User: The target is the tail assembly chaperone gp38 from Gammaproteobacteria, possibly just one domain: MMIYFSATIGGFIPGEWRVDGTYTDETWPTDAVLLTDIESVEFWKRTAPSGKMLGSVKYRPVWVDLPTPTAVEVASQKAGFVAQAKLKKSKLISDARDEIEILKDRIELGQDKADELKLWKSYRIALDDIDVSAAPDIMWPQLPE

The starting minibinder, 83 residues long: SSEEVERLIRELAEAIERRDAQAFPRLALEAARVAASIDEARRQGRDPAGEPDSLEQMLRLRFALQALIQQFTDVMLEDQERR

This is the structural model for those sequences.
Amino acid sequence: MMIYFSATIGGFIPGEWRVDGTYTDETWPTDAVLLTDIESVEFWKRTAPSGKMLGSVKYRPVWVDLPTPTAVEVASQKAGFVAQAKLKKSKLISDARDEIEILKDRIELGQDKADELKLWKSYRIALDDIDVSAAPDIMWPQLPE
Amino acid sequence: SSEEVERLIRELAEAIERRDAQAFPRLALEAARVAASIDEARRQGRDPAGEPDSLEQMLRLRFALQALIQQFTDVMLEDQERR
């Protein structure tokens, strides 16, 4: 099968599409190059190697390193991780509060739940102590039970 | 501009679902132009929307566009080979 690569598109075009009316002479990328047999084996329908993405050099396909984040992107990613950690912390504390209230009610009705209540209180305190600014490197306490 | 990228992602996903190979030339070129615009803003140190969260979202969408274009070609050829 004939497969073309276009650096403009950043991808592949089946050769059949050049002649079946899908592409016209006006829409066909001027930088389209026919893959060699070796290139077809290496790139066509292949998952990129770990840490790589499809790129181009001199209009031919190559595996290139994934982009390194800029300083702005790193700061933006960090803010996002912190925001997600804040939401998770708030959710888990709310869930722990609800469980603690249920356990208190059970104890009031005579059930033997004192050890469980202590575990959940310790869990809530551990959550409260979490510094979300350390995201994404946060050690979340394990859920009691 | 993130709304434009999201619309393009939806159009690509719909075209893939419909197996509409005739849509590929237009959508592939539009996706490439949007990706190039985002990449140029990154090289110049500009935030495309002026917000830190907006830049992160635009980069995620930019890579999703690239993946969808590759998926489009793969799905269309697999469908053609099965016929």

Where do they meet?

Reply: The binder's second helix lies against target I9, W17, T22 and Y23, and its R42 forms a salt bridge with target E73. Its third helix covers target P14, W17, W44, M53 and P67. All structures and binding effects here are model predictions, not experimental findings.

User: What does F24E/Q70I do to the binder?

Reply: Predicted affinity falls sharply. F24 rests on target W17 and Y23, while Q70 only grazes target L54. The mutant has no reliable pose. A charge probably suits those aromatic rings poorly, though either mutation could be responsible.

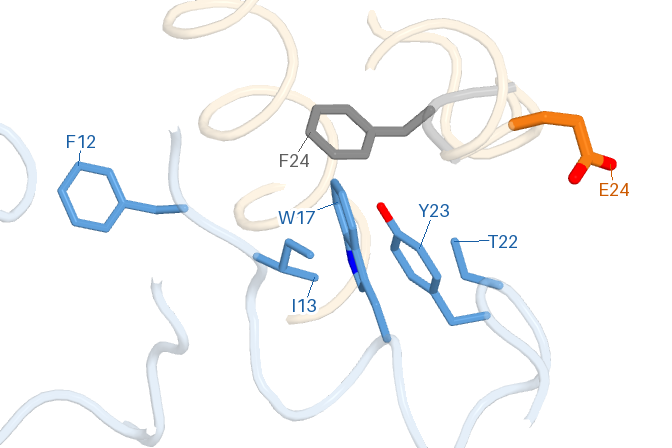
F24E overlaid on the earlier pose near target W17 and Y23, with the old side chain gray, the new one orange and target residues blue. These views use one predicted model apiece and draw its polar contacts as dashes; the description keeps to bonds found in a majority of the models.

User: And R42G/F63Y/D74G/L77I?

Reply: It underperforms in silico, and its placement is uncertain. Glycine removes R42's salt bridge and may loosen both helices. The mutant also alters F63, on target M53 and P67, and L77, on target M1, P14 and W44.

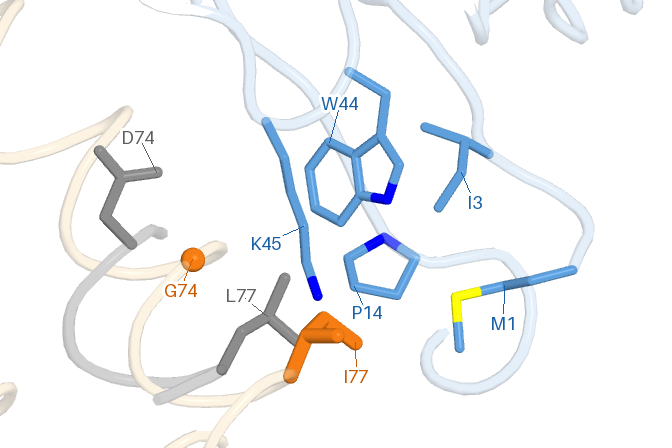
L77I and D74G near target M1, P14, W44 and K45.

User: What about L59K/F63L/T73A/E81Y?

Reply: This comes out behind in the prediction, without a dependable pose. L59 and E81 hardly touch the target, but F63 and T73 both pack against it. Alanine may cover target P14 and W44 less well than threonine.

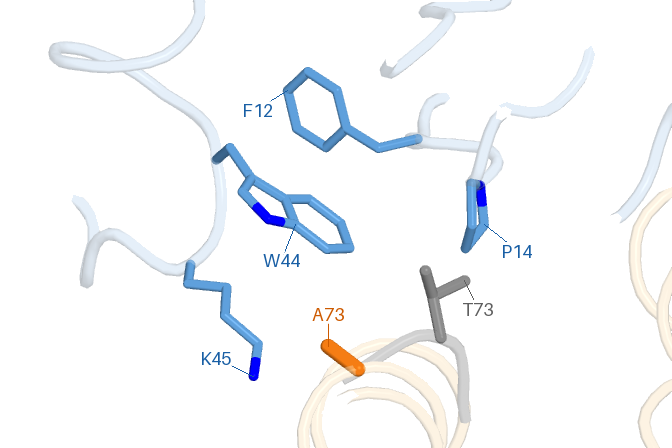
T73A near target P14 and W44.

User: F63L alone?

Reply: It outperforms the start in silico and becomes the current lead. Leucine keeps target M53 and trades target P67 for L66. A smaller nonpolar side chain seems to fit better, so the previous loss probably involves the accompanying mutations.

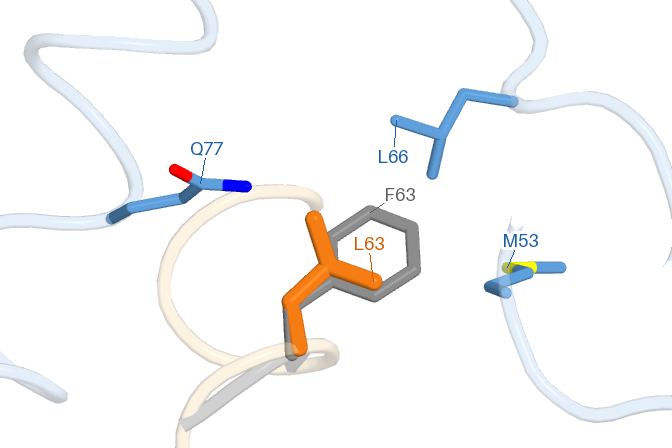
F63L beside target M53 and L66.

User: Now A67S?

Reply: Predicted affinity holds level, so the current lead stays. Neither side chain makes steady contact. Binder P52 gains a backbone hydrogen bond to target Q77, with no evident benefit.

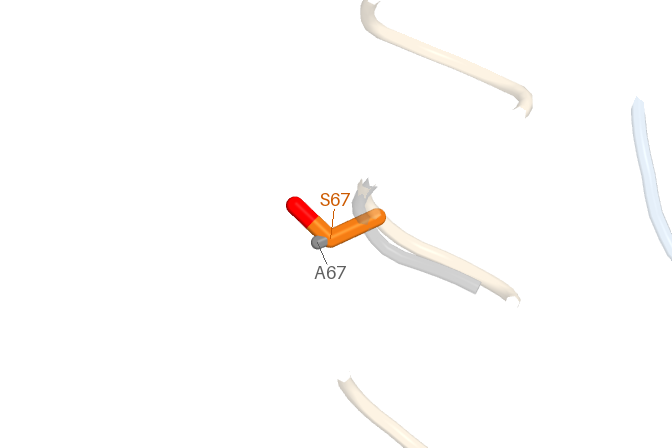
A67S, with no target residue close enough to draw.

User: How does A32L/M76I fare?

Reply: By the model, it is far less likely to bind, and no clear pose emerges. A32 sits against target I9, where leucine may be too bulky. Isoleucine may also fit target W17 less well than the flexible M76.

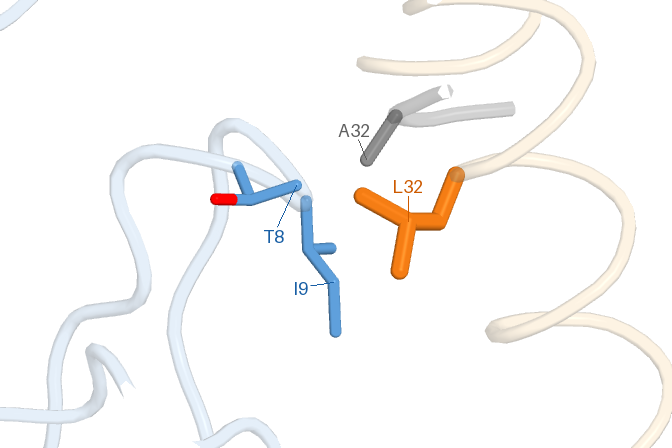
A32L near target T8 and I9.

User: R60F/A64I?

Reply: It comes out far behind in the prediction and cannot be placed reliably. Neither original residue steadily touches the target, so the contacts offer no explanation.

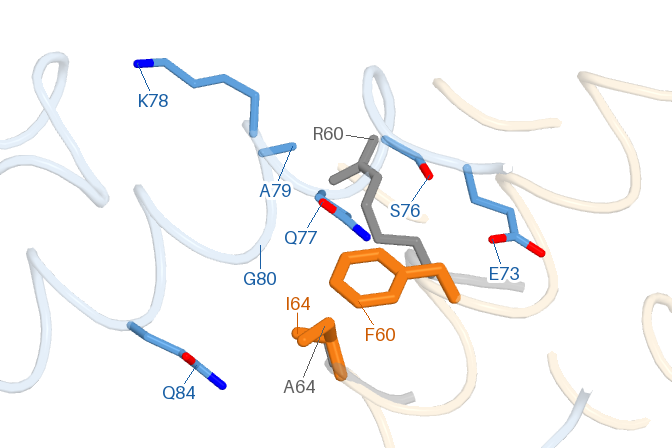
R60F and A64I near target E73, S76 and Q77.

User: What happens with R62L?

Reply: The prediction is about unchanged, and the current lead stands. R62 leans on target M53, whereas leucine has no lasting contact. That packing seems dispensable in this pose.

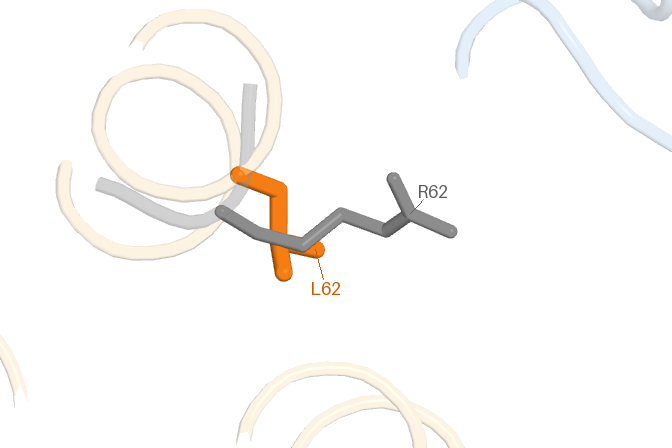
R62L, with no target residue within drawing range.

User: And Q22D/Q80M?

Reply: Predicted affinity falls. Q80 skims target E16, W17 and D20, and methionine packs more closely on E16 and W17. Aspartate, like Q22, only brushes target T22. Its charge may be unwelcome near target D20, but the mutations are not separated.

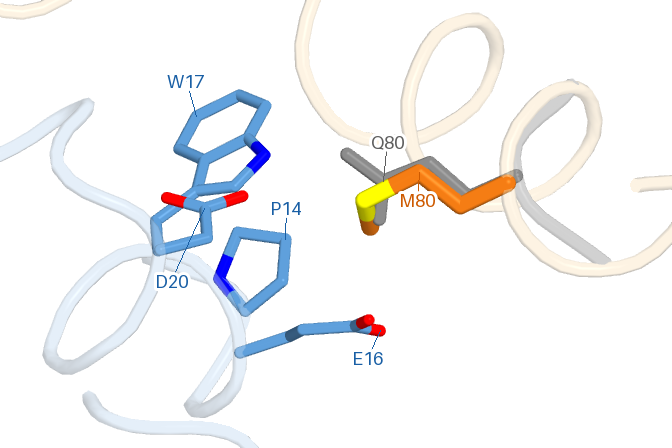
Q80M near target E16, W17 and D20.

User: Q80L?

Reply: It ties with the current lead in silico and is not kept. Leucine packs on target E16. Binder A21 gains target W17 and binder Q22 hydrogen-bonds to target T22, but A32 loses target I9. These shifts may cancel.

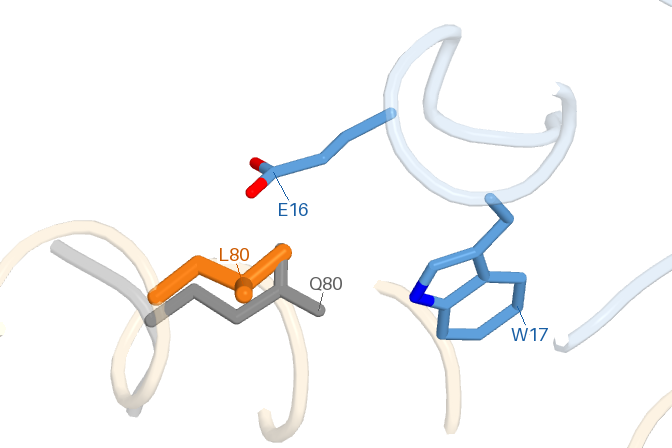
Q80L beside target E16 and W17.

User: What does A28T/R42Q do?

Reply: Predicted affinity drops steeply, leaving no trustworthy pose. In the current lead, A28 packs on target I9 and R42 on target P67. Threonine brings a hydroxyl to a nonpolar contact and favors helices less, while glutamine is shorter than arginine. Either could matter.

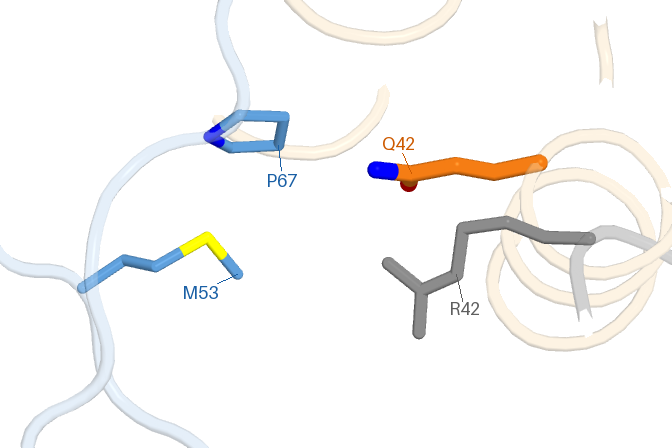
R42Q near target M53 and P67.

User: A32L/L61Q/A64I/Q80G?

Reply: It underperforms badly in silico, with its position unresolved. L61 and A64 have no steady target contact and Q80 has little. Leucine again replaces A32 against target I9, which fits crowding, though A64I also recurs from a losing mutant.

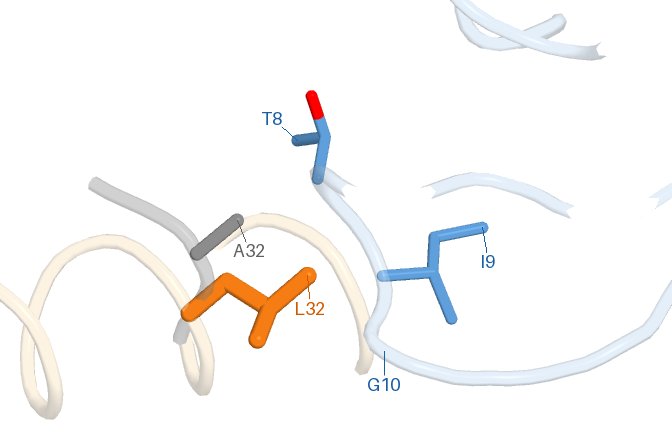
A32L near target T8, I9 and G10.

User: How about A32G/A49P?

Reply: This comes out ahead in the prediction and becomes the current lead. Glycine only brushes target T8 and I9, and position 49 stays off the target, so the contacts do not explain the gain. Glycine might make room, or proline might stiffen the binder's loop.

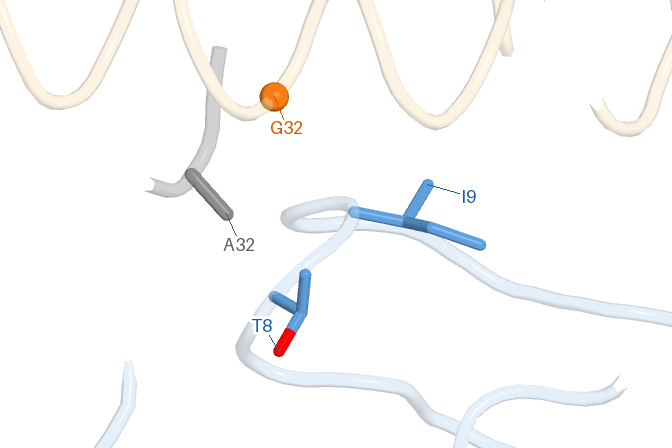
A32G beside target T8 and I9.

User: G45L/T73L?

Reply: By the model, it is about as likely to bind, so neither mutation carries forward. L45 reaches target E73, and L73 adds target F12 to threonine's contacts with target P14, W17 and W44. The pose shifts and R62 leaves target M53, so the extra packing may be offset.

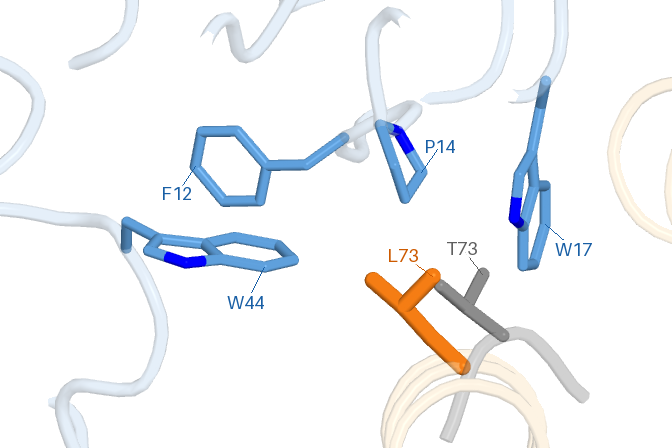
T73L among target F12, P14, W17 and W44.

User: And P25I/Q44S?

Reply: Predicted affinity rises sharply, making this the current lead. P25 packs on target Y23, whereas isoleucine spans target T22, Y23 and T27. In a shifted pose, binder Q22 hydrogen-bonds to target T22's backbone and L29 gains target I9 and T27. F24 leaves target W17 and Y23, and A28 loosens from I9. Position 44 makes no steady contact, so I25's broader packing is the likelier cause, though it is not tested alone.

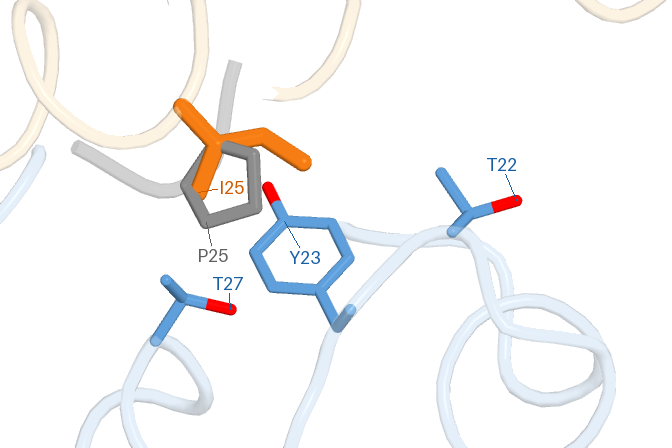
P25I against target T22, Y23 and T27.

User: What about A28L/G32S/M58W/Q66Y?

Reply: It outperforms the current lead in silico and replaces it. Light touches become packing: L28 on target I9, S32 on target T8 and I9, and W58 on target M53. Y66 trades glutamine's hydrogen bond with target L54's backbone for one with target R46's, and lays its ring on target L54 and W63. As the pose moves, L29 leaves I9, while binder R62 and Q70 bond to the backbones of target I9 and R46, respectively. The credit belongs to the set.

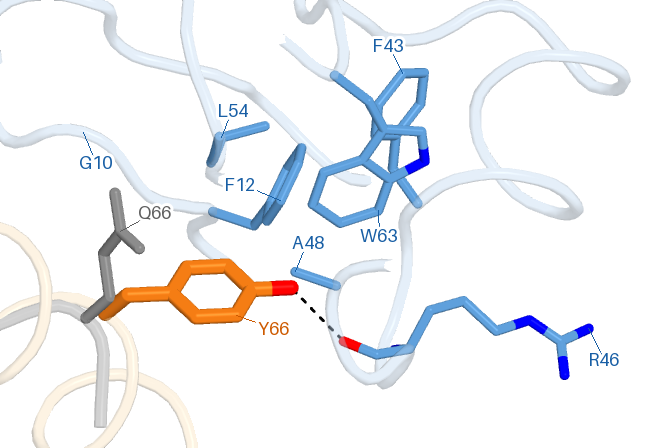
Q66Y near target R46, L54 and W63.

User: I25Q/S32G/W58F/Y66P?

Reply: It comes out far behind in the prediction. Q25 adds hydrogen bonds to target T22 and T27, and F58 retains target M53, but G32 merely grazes target T8. P66 loses all of tyrosine's contacts and probably distorts its helix. The pose shifts, and binder R62 and Q70 lose their bonds to target I9 and R46.

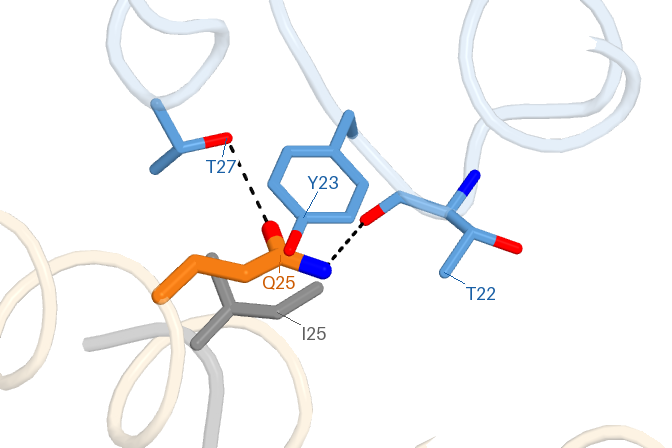
I25Q beside target T22, Y23 and T27.

User: And L29F/R42K/R62L/F72M?

Reply: The model finds it much less likely to bind and gives no convincing pose. The mutations alter L29 on target T27, F72 on target W17, and R42's salt bridge with target E73. R62 now hydrogen-bonds to the backbone of target T8 and I9, which leucine's side chain cannot do, so a previously neutral swap may have become costly.

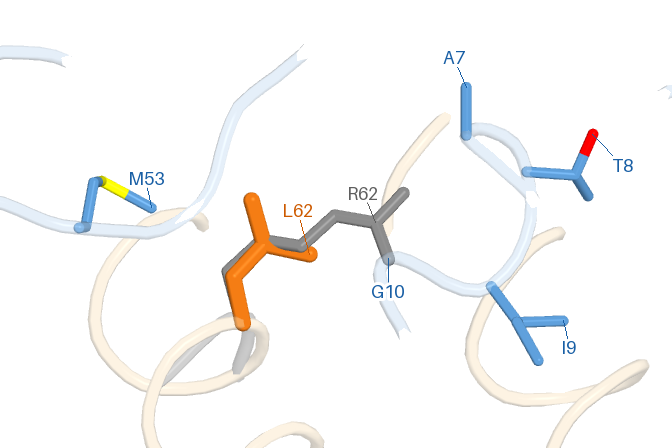
R62L overlaid on the earlier pose near target T8, I9 and M53.

User: Which design is best overall?

Reply: The current lead, carrying P25I/A28L/A32S/Q44S/A49P/M58W/F63L/Q66Y, comes out far ahead of the start in the prediction, with a confidently modelled interface: SSEEVERLIRELAEAIERRDAQAFIRLLLEASRVAASIDEARRSGRDPPGEPDSLEQWLRLRLALYALIQQFTDVMLEDQERR

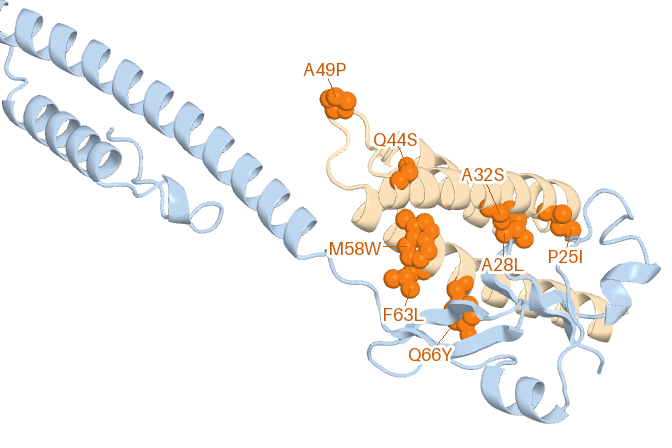
The final complex, with the target pale blue, the binder pale orange and side chains that differ from the start as orange spheres.

User: What does this target want from a binder?

Reply: The predictions favor broad, mostly nonpolar packing. On the second helix, that means I25 over target T22, Y23 and T27, with L28 and a small residue at 32 against target I9. On the third, W58 and L59 cover target M53, Y66 meets target L54 and W63, and F72, T73, M76 and L77 gather around target W17. Leucine is favored over phenylalanine at 63, the only gain traced to a single mutation.

Polar side chains complete the modelled interface. Binder Q22, R62, Y66 and Q70 hydrogen-bond to the target's backbone, while R42 and D74 pair with target E73 and K45.

The predictions disfavor mutants with leucine at 32, isoleucine at 64, glutamate at 24, proline at 66 or a replacement for R42, though each comes only in combination. Extra packing at 73 or 80 brings no predicted gain in the mutants tried.